# Mutational analysis of a nanobody against a WYL domain-containing protein

A lone glutamate, set among lysines and tyrosines on a β-sheet, distinguished the site studied here. The target was a WYL domain-containing protein from Companilactobacillus, possibly one domain of it, and the binder was a 117-residue nanobody. Every structure, and every gain, loss or neutral effect, was estimated by computation rather than measured.

Target: MQKIQNDYEKNYHDIKFECTLTKLGVELFYKNNYPNMYLKKVNKVYYLYGGYNQEEFDYMVQYLITLGNNVKINYPQELKDAYLAELKRIIAQY

Starting nanobody: QVQLVESGGGLVQAGGSLRLSCAASGITIIRLTMAWYRQDPGKQRALVARIWDNGIPIYDDSVKGRFTISRDNAKNTVHLQMNSLKPEDTAVYYCNADDDEVDEDYWGQGTQVTVSS

This is the structural model for those sequences.
């Protein structure tokens, strides 16, 4: 019982996020999507939204990096900050 | 005829609470994206909270932890529970519904929230 509850909590995607995508970003998402992410067009804008947990955080950031300039992170601020920090590390290689 | 009717606004002391309600008629909200926006004089409307059709809520960082958006698809209503209100929360609040299937969005008339010190 306790192990099953702990596994559920570890897999619970309680941190909610929202991004906007370019049309190319939508195509990239369909080629390599990620669990607990949903795509919807609202007011002619493509939104990618869903949930993640803290254990997924680094994978989430790396996934969003694969979208390049085809993603804009709206929420939460900590995800945006980590994405920008990763871009700075990438730039520092050159 | 699609209508969104907001209620629950008013004057409240800082630290207090209000619950905004948005009743939709002429459209069923179950597949719609619902949101609350605020408008300050002379500015564009700004997102406060959004609730996606699958129930995932998104909050502007300034209200996260204090406001809760919820939807009741059976009653065709959306709510914004506003706790720990601050004077800077003073604004006109608008309910928004978006139906991307027909490229339509709908707005309520707005409800004034005023938070006094």
């Amino acid at each position: 019982m306790q192990k099953i509850q702990n596994d559920y909590e570890k897999n619970y995607h309680d941190i909610k996020f929202e991004c906007t995508l370019t049309k190319l970003g939508v195509e990239l998402f369909y080629k390599n999507n990620y669990p607990n992410m949903y795509l919807k067009k609202v007011n002619k804008v493509y939104y990618l939204y869903g949930g993640y947990n803290q254990e997924e955080f680094d994978y989430m950031v790396q996934y969003l990096i694969t979208l390049g300039n085809n993603v804009k992170i709206n929420y939460p601020q900590e995800l945006k900050d980590a994405y920008l920090a990763e871009l700075k590390r990438i730039i520092a290689q050159y | 005829q699609v209508q969104l009717v907001e209620s629950g606004g008013g004057l409240v002391q800082a630290g207090g609470s209000l619950r905004l309600s948005c009743a939709a008629s002429g459209i069923t909200i179950i597949r719609l994206t619902m949101a609350w926006y605020r408008q300050d004089p002379g500015k564009q409307r700004a997102l406060v909270a959004r609730i996606w059709d699958n129930g995932i809520p998104i909050y502007d960082d300034s209200v996260k932890g204090r406001f809760t958006i919820s939807r009741d698809n059976a009653k065709n209503t959306v709510h914004l529970q506003m706790n720990s209100l601050k004077p800077e929360d003073t604004a006109v609040y608008y309910c928004n519904a978006d139906d991307d299937e027909v490229d339509e969005d709908y707005w309520g008339q707005g409800t004034q929230v005023t938070v006094s010190s």

Numbering ran sequentially along each chain, not by an antibody scheme. The glutamate, target E18, met R50, W52 and I58 of the binder, whose CDR2 lay across the sheet. CDR3 reached target V42, N43 and K44, while the framework touched Y75 and Q77. Each candidate was compared with the current lead, initially the starting nanobody. All mutations were in the binder.

## 1. Candidate I56E+D98T+D100Y

I56E+D98T+D100Y gave a large predicted loss. Binder I56 had packed against target K16, Y38 and Y49, D98 had contacted V42 and hydrogen-bonded to N43, and D100 had only grazed K41 and V42. The candidate could not be placed reliably. A charge between the tyrosines may have been costly, but no mutation could be singled out.

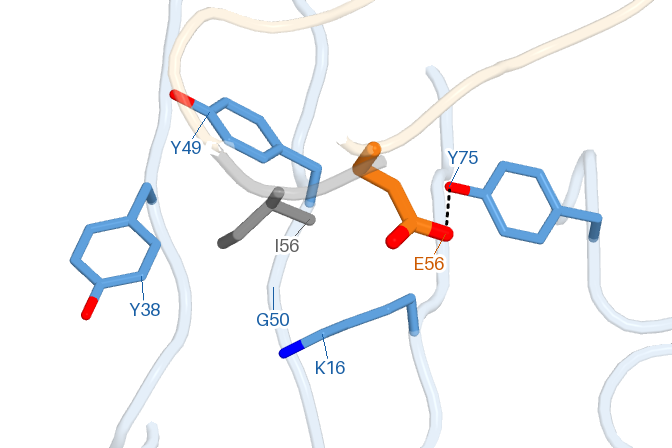
I56E near target K16, Y38, Y49, G50 and Y75, with the old side chain gray, the new one orange and target residues blue. Throughout, dashed lines are the polar contacts of just the one model drawn; the text counts only contacts that most of the models share.

## 2. Candidate R31D

R31D was predicted to be harmless but was not retained. Both residues at this CDR1 position hydrogen-bonded to target K40 through their backbone, which probably explained why reversing the charge mattered so little.

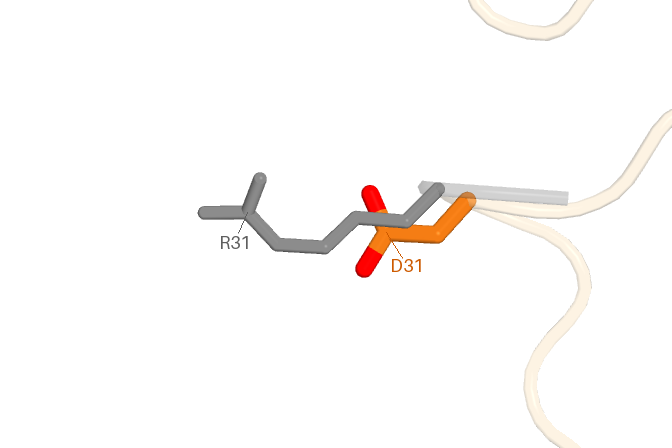
R31D, with no target residue near enough to be drawn.

## 3. Candidate I56W

I56W came out far ahead in the prediction and became the current lead. The tryptophan kept target K16 and Y38, gave up Y49, added E9, K10, N36, G50 and G51, and hydrogen-bonded to N6. Its broad ring plausibly covered surface beyond the isoleucine's reach, including the flat patch at the glycines. Elsewhere, binder T33 gained contact with target V42, while W52 lost its hydrogen bond to E18.

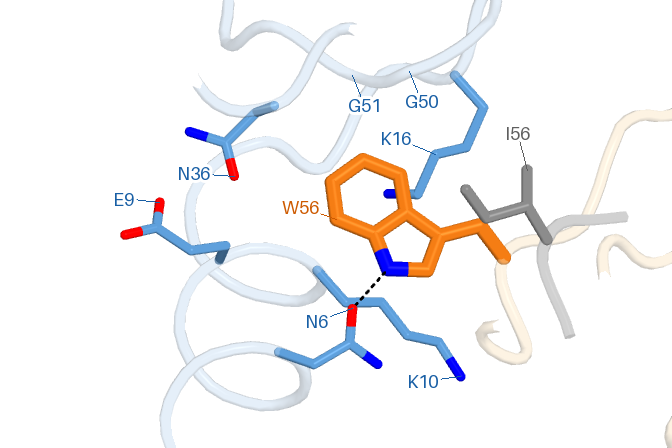
I56W among target N6, E9, K10, K16, N36, G50 and G51.

## 4. Candidate I58R

I58R was far inferior by the score. The arginine formed a salt bridge with target E18 and still touched Y75, but abandoned K16 and F17. The binder's hydrogen bonds to target N6 also disappeared. An extra charge pair apparently could not replace the isoleucine's nonpolar packing.

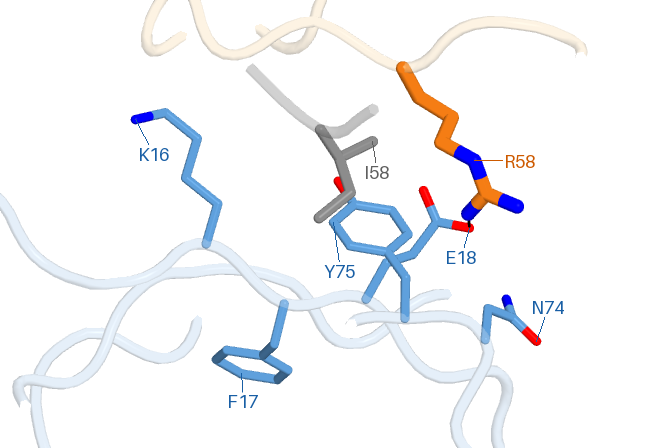
I58R beside target K16, F17, E18, N74 and Y75.

## 5. Candidate W56Y+D98M+D103Q

W56Y+D98M+D103Q finished about level in the prediction and was set aside. Binder Y56 touched only target K16 and G50. M98 packed against V42 and Y47 but lacked the aspartate's hydrogen bond to N43, and Q103 exchanged a salt bridge with K41 for hydrogen bonds to the backbone of K41 and N43. New CDR3 contacts may have offset the smaller ring.

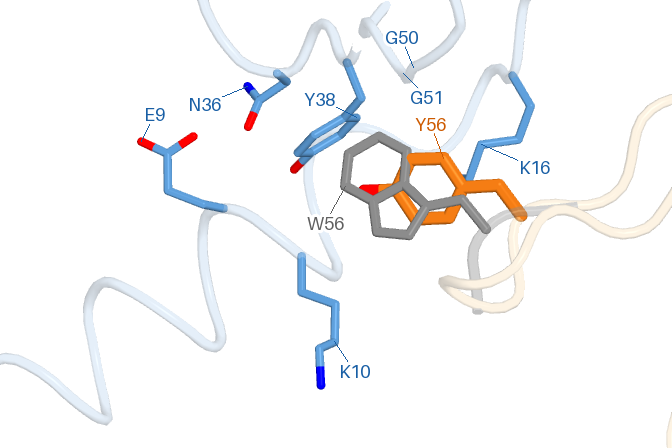
W56Y with target E9, K10, K16, N36, Y38, G50 and G51.

## 6. Candidate D105Q

D105Q produced a predicted gain and joined I56W in the current lead. The CDR3 aspartate had scarcely reached target N43, whereas the longer, neutral glutamine rested against it. Binder D100 also gained a hydrogen bond to the backbone of target K41, suggesting a better-seated loop, although W56 lost contact with N36.

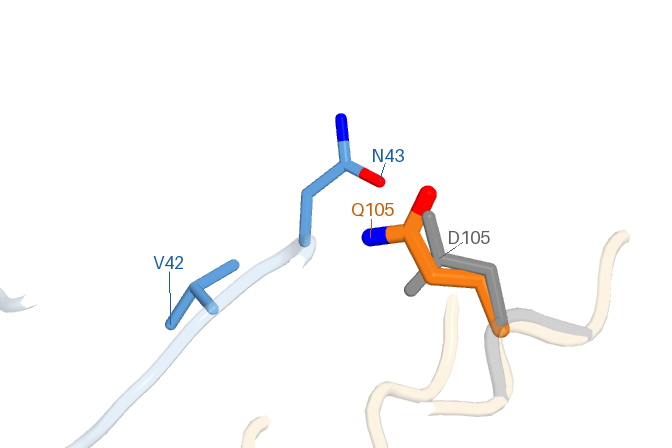
D105Q next to target V42 and N43.

## 7. Candidate W52L+W56T+I58N

W52L+W56T+I58N fell far behind in the prediction. Binder W52 had covered target E18, K40, V42, Y47 and Y49; W56 had lain against K16, Y38, G50 and G51; and I58 had filled the space by F17 and Y75. No dependable pose emerged, probably because CDR2 lost so much nonpolar surface at once.

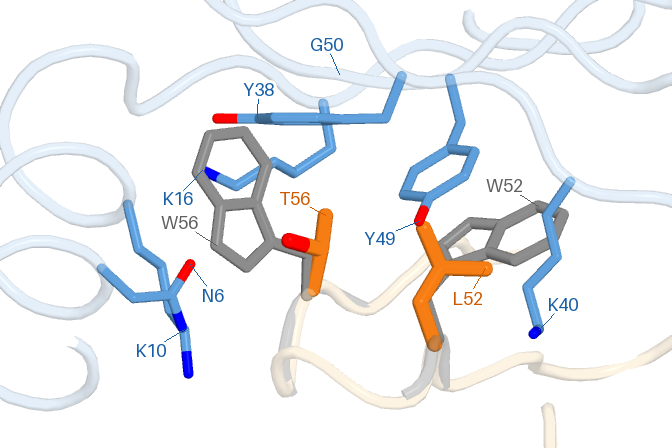
W56T and W52L, overlaid on the earlier design's pose, with target N6, K10, K16, Y38, K40, Y49 and G50.

## 8. Candidate W56F

W56F incurred a large predicted loss. Phenylalanine held only target K16, releasing Y38, G50 and G51. Further away, binder D60 lost its hold on target Y75, and D100 its salt bridge with K40. An aromatic ring alone was evidently insufficient, so the particular fit seemed to matter.

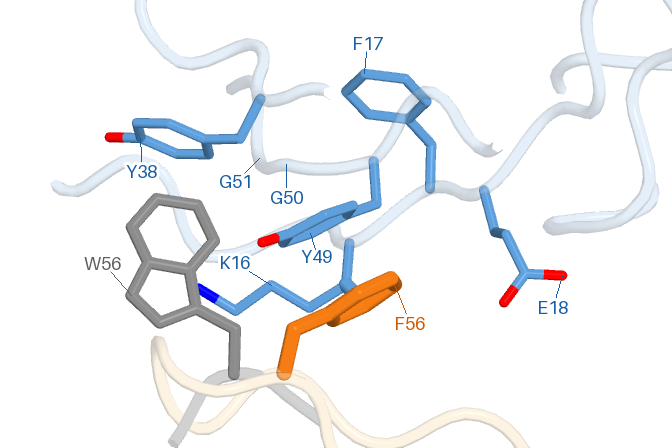
W56F with target K16, F17, E18, Y38, Y49, G50 and G51.

## 9. Candidate D53Y+D100Y+D103L

D53Y+D100Y+D103L was predicted to be very harmful. Binder D53 and D100 had formed salt bridges with target K40, and D103 with K41. Without them, the binding geometry became uncertain. This lysine-rich edge likely needed some acidic partners, although the individual contributions remained unresolved.

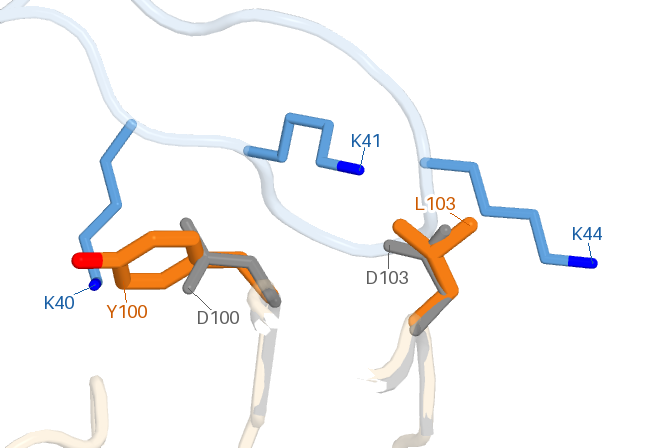
D100Y and D103L, superimposed on the earlier design's pose, near target K40, K41 and K44.

## 10. Candidate W52Y

W52Y was neutral by the score, leaving the current lead unchanged. The tyrosine kept target K40 and Y49 and hydrogen-bonded to E18, but no longer reached V42 or Y47. Binder N54 gained a hydrogen bond to target Y49. The new polar contacts appeared to balance the reduced packing.

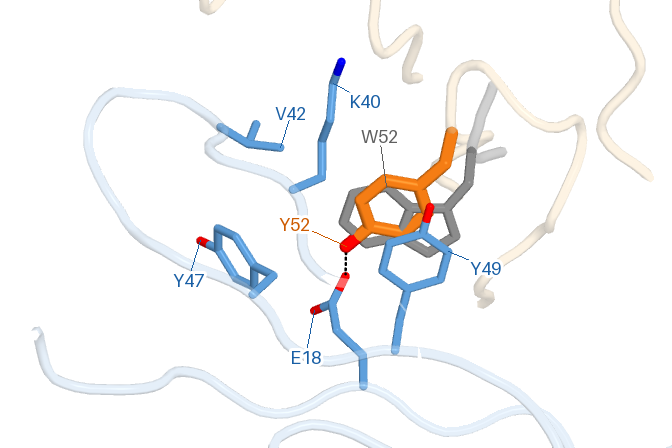
W52Y facing target E18, K40, V42, Y47 and Y49.

## 11. Candidate N54I

N54I came out far behind in the prediction. The isoleucine packed against target Y38 and Y49, which the asparagine had only brushed. However, binder W56 lost Y38, L47 lost its packing against Y75, and D60 its hydrogen bond there. The branched side chain may have crowded its neighbour and shifted the binder.

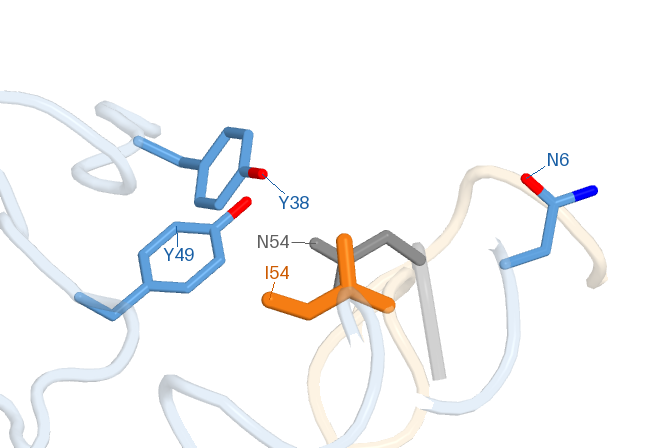
N54I near target N6, Y38 and Y49.

## 12. Candidate I58V

I58V was far inferior by the score, despite removing just one carbon. Valine retained target E18 and Y75 but fell short of K16 and F17, and the CDR3 salt bridges to K40 and K41 vanished. Arginine had lost K16 and F17 too, suggesting that this space required isoleucine's length and shape.

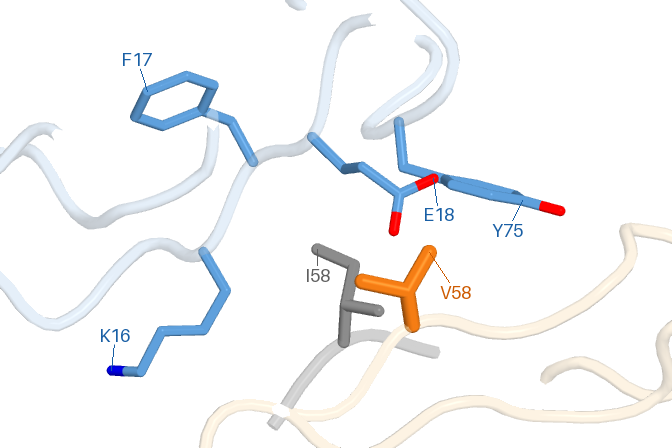
I58V beside target K16, F17, E18 and Y75.

## 13. Candidate I30S+W52F+Q105E

I30S+W52F+Q105E made little predicted difference and was not adopted. Binder position 30 had no persistent target contact with either residue. F52 kept target K40, Y47 and Y49 but lost E18 and V42, while E105 hardly reached N43. The hydrogen bond from binder N54 to target Y49 reappeared and perhaps compensated.

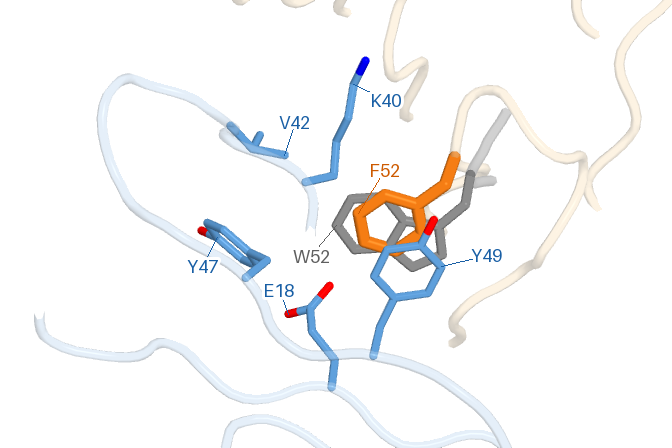
W52F with target E18, K40, V42, Y47 and Y49.

## 14. Candidate M34L

M34L was predicted to be harmless, and the current lead stood. Neither side chain at this CDR1 position engaged the target consistently, so a conservative hydrophobic exchange probably had little to disturb.

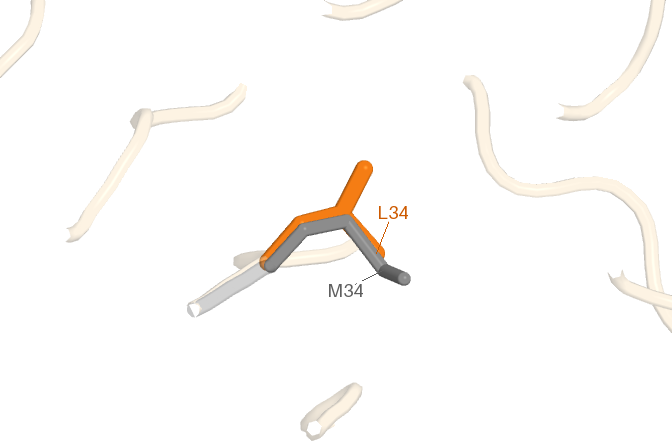
M34L, with no target residue close enough to appear.

## 15. Candidate R31D+W52Y+W56I

R31D+W52Y+W56I came out ahead in the prediction and became the current lead. Binder D31 preserved the backbone hydrogen bond to target K40. Y52 hydrogen-bonded to E18, the restored I56 traded G50 and G51 for Y49, and N54 hydrogen-bonded to Y49.

R31D and W52Y had each been neutral alone, and isoleucine had earlier been far inferior to tryptophan. The gain therefore seemed to depend on the combination, perhaps because Y52, N54 and I56 fitted together around target Y49.

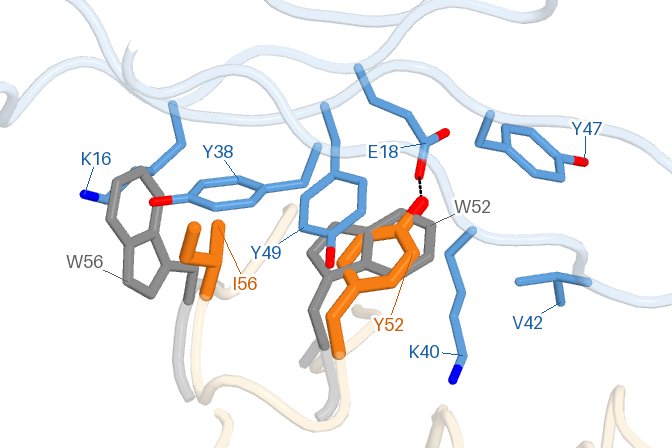
W52Y and W56I with target K16, E18, Y38, K40, V42, Y47 and Y49.

## 16. Candidate Y52L+N54V+I56W

Y52L+N54V+I56W brought a large predicted loss and was discarded. It removed the side chains that hydrogen-bonded to target E18 and Y49, and replaced the isoleucine packed against K16, Y38 and Y49. No trustworthy pose was obtained. Tryptophan at binder position 56 had been accommodated before, so suspicion fell on the other mutations or on their combination with it.

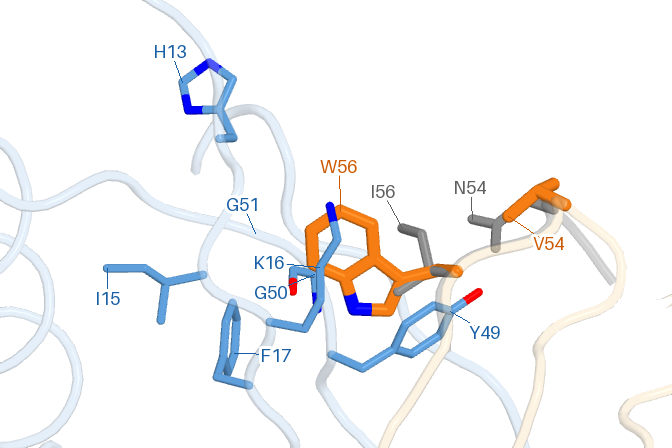
I56W and N54V, laid over the earlier design's pose, with target H13, I15, K16, F17, Y49, G50 and G51.

## The final design and the preferences of the site

Candidate 15 was the best overall, differing from the start by R31D+W52Y+D105Q. It was far superior by the score, and its interface was predicted with confidence.

Final nanobody: QVQLVESGGGLVQAGGSLRLSCAASGITIIDLTMAWYRQDPGKQRALVARIYDNGIPIYDDSVKGRFTISRDNAKNTVHLQMNSLKPEDTAVYYCNADDDEVDEQYWGQGTQVTVSS

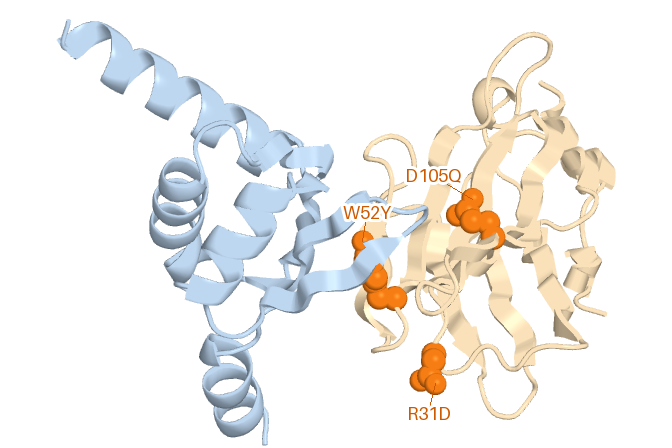
The final complex, with the target pale blue, the binder pale orange and side chains differing from the start shown as orange spheres.

The predictions favored an interface carried by CDR2. They favored isoleucine at binder position 58, against target K16, F17, E18 and Y75, and an aromatic residue at 52, where tyrosine could hydrogen-bond to E18 alongside the R50 salt bridge. Position 54 was best left as asparagine beside target Y49. Position 56 depended on context: tryptophan was preferred in the starting background, and isoleucine in the presence of D31, Y52 and Q105.

Around this core, the predictions favored keeping binder aspartates 53, 100 and 103 opposite target K40 and K41, with glutamine at 105 against N43. Binder positions 30, 31 and 34 appeared tolerant. They disfavored arginine or valine at 58, phenylalanine at 56, isoleucine at 54, and combinations that stripped CDR2 of its large side chains or removed those aspartates together.